Notebook on a 66-residue minibinder against a Bacillota macro domain-containing protein

The binder covers a mixed patch of the target: a greasy, partly aromatic centre with charged residues around its rim. The target is a macro domain-containing protein from Bacillota, and the chain modelled here may be only one domain of it. Macro domains are best known for recognizing ADP-ribose. Structures and binding outcomes alike were computed, not measured, so every effect below is a prediction.

Target sequence: MDIRFVKGNIFELQSDAILYFIENSLLEENSKKLVEKAGERILEPLTKISGIEKGECKIIPAFNLISDYVILANLPENLKDYNKNIFKNLIYNVFCEMKKFEIHSLNIDYSFLTEKYSSEFVNLINEVIDEKSLRISDFLVFMCKS
Starting binder sequence: MTYQEMIDLFEEHLDDRVEAAKRIMDENDLEAWEAWQIFVEAVSENPGRRPRREPRNYRDFLAELQ

Predicted complex (target, then binder):
Amino acid sequence: MDIRFVKGNIFELQSDAILYFIENSLLEENSKKLVEKAGERILEPLTKISGIEKGECKIIPAFNLISDYVILANLPENLKDYNKNIFKNLIYNVFCEMKKFEIHSLNIDYSFLTEKYSSEFVNLINEVIDEKSLRISDFLVFMCKS
Amino acid sequence: MTYQEMIDLFEEHLDDRVEAAKRIMDENDLEAWEAWQIFVEAVSENPGRRPRREPRNYRDFLAELQ
């Protein structure tokens, strides 16, 4: 697995998928920026998703984005105690979706996650990679600094 | 049809997927992206048996249905 830190936002960097963070419901406010960037056709799959629990992710088409997919993810509020395991499980679920859909590149909003969790989240991602034997995986992860 | 029956239909038609996809969509009132997810599941369950001219992504799959 190759992890690269790049300048730019997740919507503008060419990749196979973007990781987009949502809260417990897919209310229009929570998905407003995504709809603006991807176009209104993305509402079709968004309205069929009743909700995403913390630690879960769902993959949908990216429509008008330059990426092919959006992986929706519901983050734990913090990385304390059990929430570290929730975050690690979420990251593993994202990598599992990438394998299933043959996604080889992913944009992650590094600036957002650093503000929410500090840079500690990078250590947790590396723990998942080691624990699940993913170092040899053909994945390119872009940590996007906006 | 059931979700497993839809997977089975794609597994029987990995090289002839357009007709299977259209049947799945019509009989179950599903959209093209839902058929794509079922196709991906069917392919993932058969790692030693790749479809000929496999669509690389959803956009390529959708174009085949046009």

On the target, I59, I60, P61, Y69 and F101 form the greasy centre. K48 and K100 supply positive charge nearby, while E44, D68 and E102 supply negative charge. The starting binder laid its third helix, including W33, E34, W36, V40 and E41, over much of this patch. A loop and the start of its fourth helix reached toward D68 and E102. Each variant was built on the running best, the strongest predicted design up to that point.

1. The edits were E34->Q, R50->K and R59->K. In the starting binder, E34 formed a salt bridge with target K48, and R50 formed one with E102. The R59 side chain hydrogen-bonded to the backbone of F63, L65 and S67 and formed a salt bridge with D68. It was through these three edits that the binder was modified, and its predicted affinity fell. The start remained the running best. The model gave no placement reliable enough to read new contacts. Neutral Q34 could not keep the charge pairing with K48, which may have contributed, but the three effects cannot be separated.

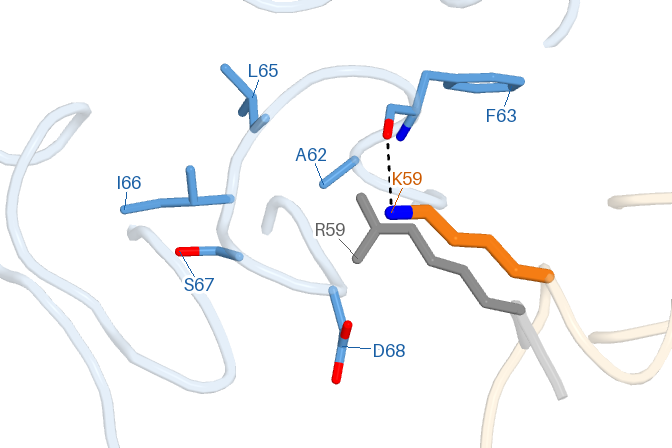
Close-up of R59->K with target residues A62, F63, L65, I66, S67 and D68; old side chain gray, new one orange, target blue. In every panel, a dashed line is a polar contact in that particular model; the text goes by what most predictions agree on, which may be fewer bonds.

2. The edits were W33->K, E34->N and E41->H, all on the third helix. W33 had packed against target P61, E34 had paired with K48, and E41 had formed a salt bridge with K100. The triple variant's predicted affinity decreased, and the running best was unchanged. No trustworthy pose came back, so the new contacts are unknown. The set removed a large aromatic and two negative charges from a surface offering grease and lysines, a plausible joint cause that assigns no share to any one edit.

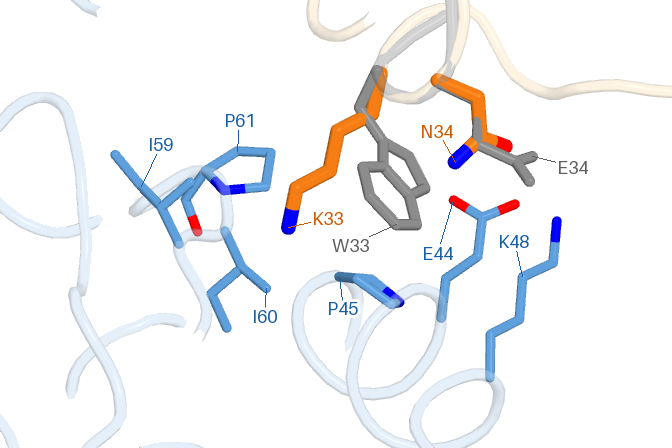
Close-up of W33->K and E34->N, laid onto the earlier design's pose, with target residues E44, P45, K48, I59, I60 and P61.

3. The edit was E54->F, in the loop before the fourth helix. E54 had sat close to target E102, negative beside negative. Effect on predicted affinity, E54->F: beneficial. The variant became the running best, carrying F54 forward. F54 packed against E102 in the model. Relief of the like-charge repulsion is the likely reason.

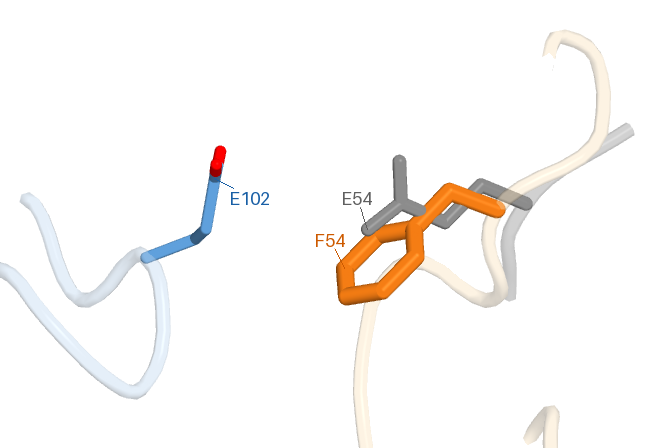
Close-up of E54->F with target residue E102.

4. The edit was E41->W, on the third helix, where E41 held its salt bridge with target K100. It was through E41->W that the binder was modified, and its predicted affinity fell sharply. The running best kept E41. The variant had no dependable pose. Tryptophan is bulky and cannot supply the negative charge that had paired with K100, which probably counted against it.

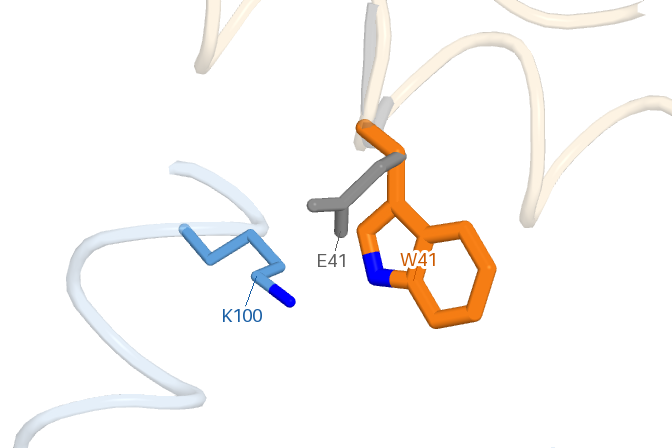
Close-up of E41->W, laid onto the earlier design's pose, with target residue K100.

5. The edit was S44->A, near the end of the third helix. S44 made only marginal contact with target K100. The S44->A variant's predicted affinity was maintained, and the running best kept S44. A44 touched K100 just as lightly. With so little contact on either side of the change, a small effect was to be expected.

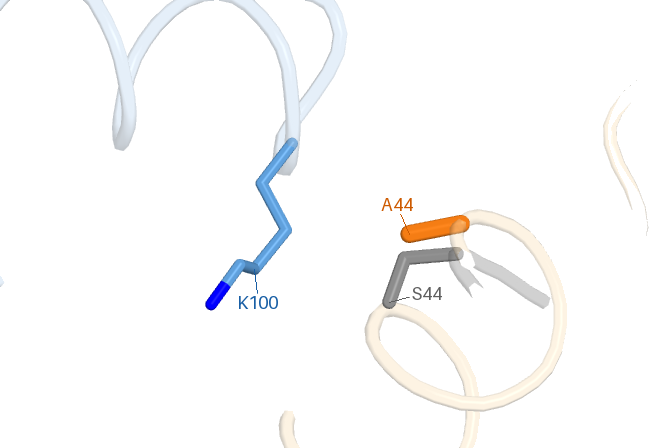
Close-up of S44->A with target residue K100.

6. The edit was R59->F, on the fourth helix. R59 was still reaching the target backbone at F63, L65 and S67 and pairing with D68. Effect on predicted affinity, R59->F: strongly detrimental. The running best kept R59. No reliable pose was available for F59. Phenylalanine has neither the charge nor the hydrogen-bonding groups needed to replace those contacts, which likely explains the loss in this arrangement.

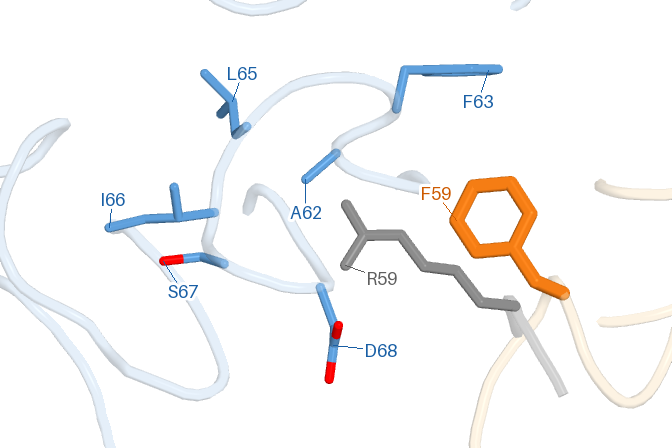
Close-up of R59->F with target residues A62, F63, L65, I66, S67 and D68.

7. The edit was N57->R, in the loop just before the fourth helix. N57 hydrogen-bonded to target D68 and packed against D68 and Y69. It was through N57->R that the binder was modified, and its predicted affinity fell. N57 stayed in the running best. R57 still packed against D68, but the hydrogen bond and the contact with Y69 were gone. Elsewhere, W33 exchanged I59, I60 and Y69 for P45 and K48, and W36 gained P61. Opposite charge near D68 was evidently not enough; the larger side chain may have disturbed the fit.

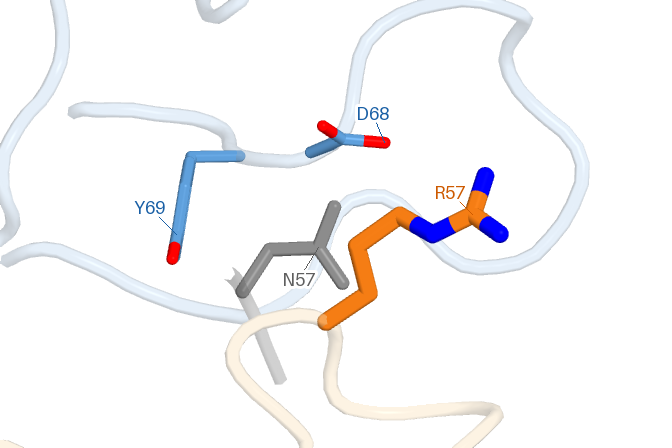
Close-up of N57->R with target residues D68 and Y69.

8. The edits were W33->F, V40->T and R59->K. W33 lay across target I59, I60, P61 and Y69, V40 packed against K100 and F101, and R59 kept its backbone hydrogen bonds and its salt bridge with D68. The triple variant's predicted affinity decreased greatly, and none of its edits was carried forward. There was no dependable pose to inspect. A smaller aromatic at 33 and a more polar residue at 40 would both be expected to weaken greasy packing, though the individual contributions remain unknown.

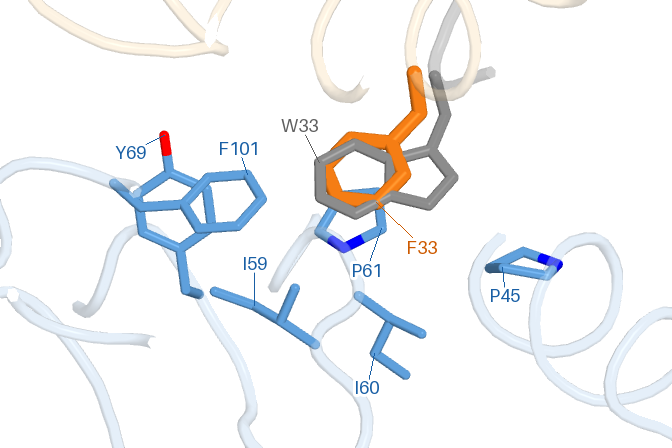
Close-up of W33->F with target residues P45, I59, I60, P61, Y69 and F101.

9. The edit was Q37->L, in the middle of the third helix. Q37 only brushed target I59. Effect on predicted affinity, Q37->L: strongly beneficial. The running best now carried F54 and L37. L37 packed against I59, Y69 and F101, and the whole binder shifted. The backbone of D29 gained a hydrogen bond to K48, E31 packed against K48, and W33 moved from I59 and Y69 toward P45. W36 lost its hydrogen bond to Y69. A greasy side chain facing a greasy pocket is the likely source of the gain.

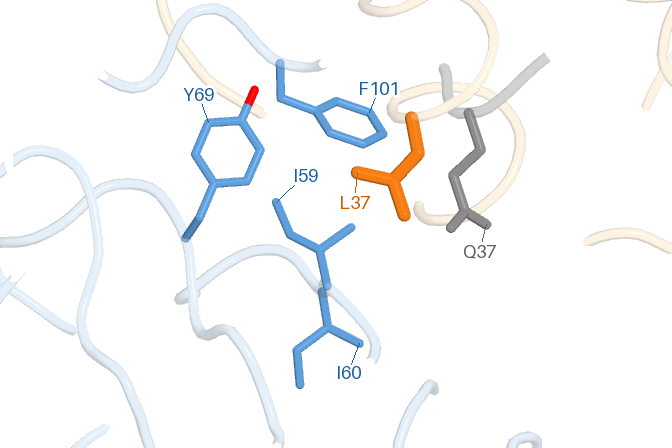
Close-up of Q37->L with target residues I59, I60, Y69 and F101.

10. The edit was N57->E, in the same loop as before. In the shifted pose, N57 made only slight contact with target D68. It was through N57->E that the binder was modified, and its predicted affinity fell sharply. The running best kept N57. E57 made no lasting contact with the target, while W33 added packing against K48. Repulsion between E57 and D68, both negative, is a reasonable explanation.

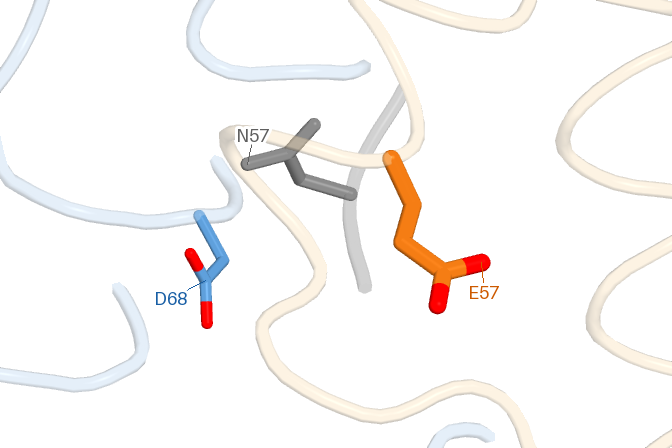
Close-up of N57->E with target residue D68.

11. The edits were E45->R, F54->Y and R59->F. E45 and F54 had no stable target contact in the shifted pose, and R59 now only grazed target F63 and N64. The triple variant's predicted affinity increased. All three edits were carried forward, so the running best held L37, R45, Y54 and F59. R45 and Y54 still made no steady contact, whereas F59 packed against F63 and N64. That aromatic packing may have helped, but the edits were not tested apart. The earlier R59->F variant had started from an arginine with far more contacts to lose.

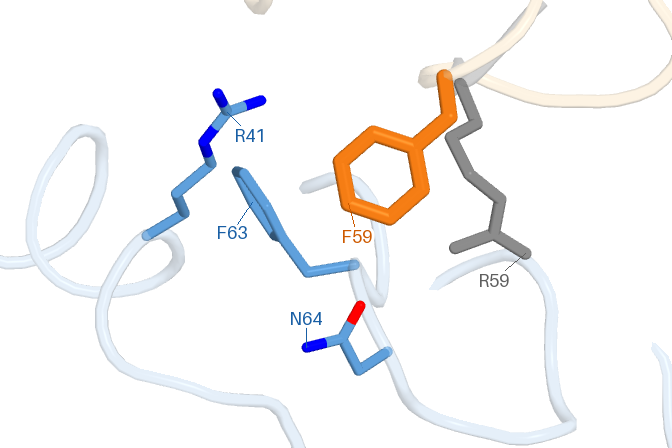
Close-up of R59->F with target residues R41, F63 and N64.

12. The edits were D29->N, E34->D and L37->Q. The D29 backbone hydrogen-bonded to target K48, E34 packed against K48 and paired with its charge, and L37 covered I59, Y69 and F101. Effect on predicted affinity, the three edits together: strongly detrimental. The running best was unchanged. N29 had no steady contact, D34 barely reached K48, and Q37 only grazed F101. The pose shifted too: W33 returned to I59 and Y69, and W36 regained its hydrogen bond to Y69. Lost greasy packing at 37 is a likely contributor, since Q37->L alone had brought a large predicted gain.

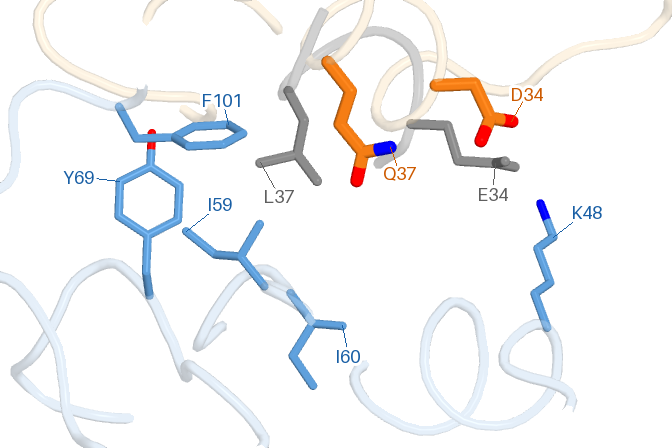
Close-up of L37->Q and E34->D with target residues K48, I59, I60, Y69 and F101.

13. The edit was D29->N alone, in the loop before the third helix. The D29 backbone held its hydrogen bond to target K48. It was through D29->N that the binder was modified, and its predicted affinity held steady. The running best kept D29. N29 made the same backbone hydrogen bond, which does not depend directly on the side chain's charge. This edit by itself therefore seems unlikely to explain the preceding loss.

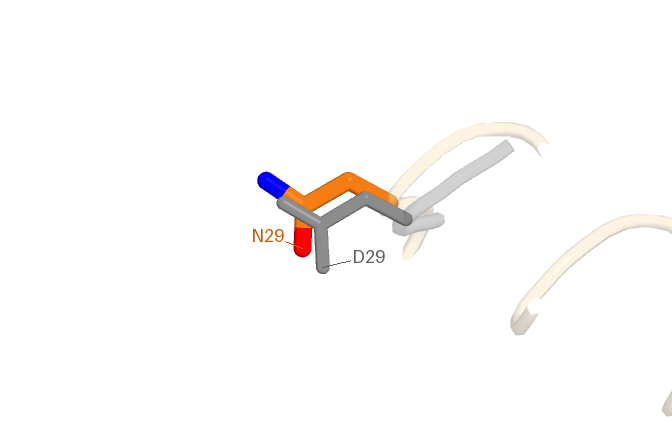
Close-up of D29->N; no target residue is close enough to be drawn.

14. The edit was D29->I, at the same loop position, with the same backbone hydrogen bond to target K48 at stake. The D29->I variant's predicted affinity decreased greatly, and D29 stayed. I29 made only faint contact with K48. E31 lost its packing on K48, W33 its packing on I49, and L37 its packing on I59. W36 hydrogen-bonded to Y69 and V40 packed against K100, yet the overall prediction was poor. Isoleucine is greasy where aspartate and asparagine are polar, which may have unsettled this loop.

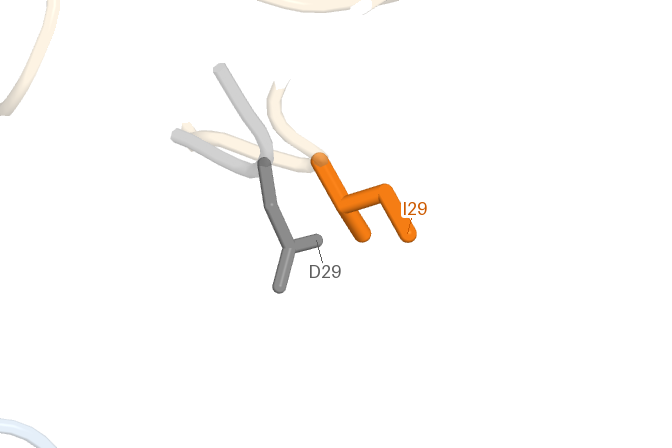
Close-up of D29->I; no target residue is close enough to be drawn.

15. The edit was L37->M, on the third helix. L37 packed against target I59, Y69 and F101. Effect on predicted affinity, L37->M: none of note. The running best kept L37. M37 covered those same residues and added I60 and P61, while E41 gained packing against F101. Both side chains are greasy and of similar size, which fits the unchanged prediction; the extra contacts brought no visible benefit.

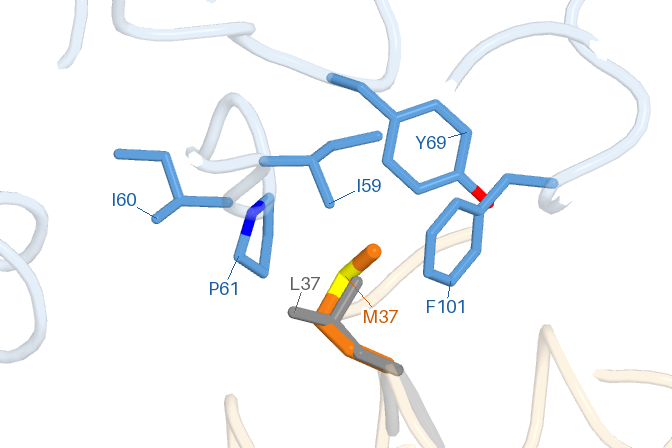
Close-up of L37->M with target residues I59, I60, P61, Y69 and F101.

16. The edit was L30->Y, in the loop leading into the third helix. L30 only skimmed target K48. It was through L30->Y that the binder was modified, and its predicted affinity held steady. The running best kept L30. Y30 touched K48 no more firmly, so the larger aromatic ring appears to have found little to pack against.

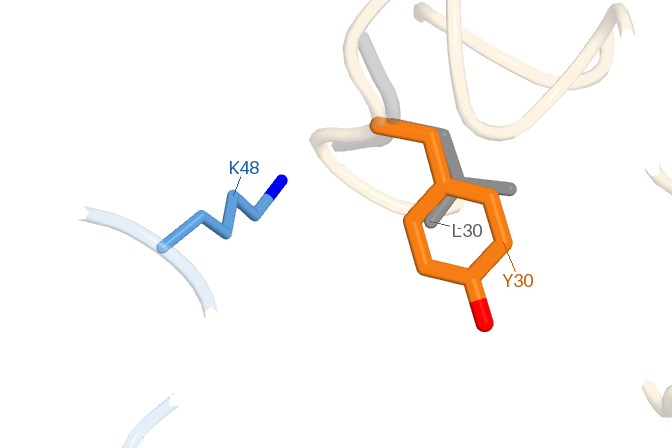
Close-up of L30->Y with target residue K48.

The overall best was therefore the design from variant 11, with Q37->L, E45->R, E54->Y and R59->F relative to the start. Its predicted affinity was far better than the starting binder's, and its modelled interface was confident.

Final binder sequence: MTYQEMIDLFEEHLDDRVEAAKRIMDENDLEAWEAWLIFVEAVSRNPGRRPRRYPRNYFDFLAELQ

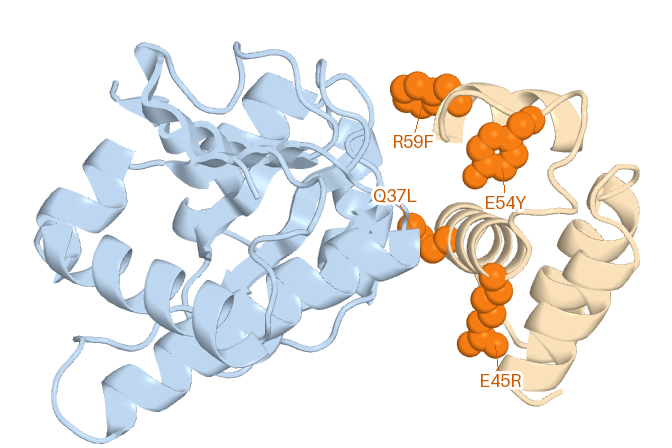
The whole final complex, target pale blue and binder pale orange, with side chains that differ from the start as orange spheres.

What this target wants from a binder, as far as the predictions show, is a greasy helix face with acids placed beside its lysines. Position 37 gave the clearest lesson: leucine or methionine was favored over I59, Y69 and F101, and glutamine was not. W33, W36 and V40 extend that greasy face. Replacements at 33 and 40 appeared only in losing groups, and W36 was never changed, so their separate value is uncertain.

The predictions favor glutamate at 41, near K100, over tryptophan. Glutamate at 34 suits K48, though its replacements were tested only in combinations. Position 29 tolerated aspartate or asparagine but not isoleucine. Near D68, N57 was favored over both arginine and glutamate. Near E102, the predictions favor avoiding glutamate at 54, while R50 can supply a matching positive charge.

Position 59 depends on the pose: arginine suited the original arrangement, while phenylalanine belonged to the improved group after the shift. Positions 30 and 44 had little influence where tested, although S44 contacts K100 and E102 in the final model and was not retested there. More broadly, the predictions favor rechecking a position's contacts after any edit that moves the binder.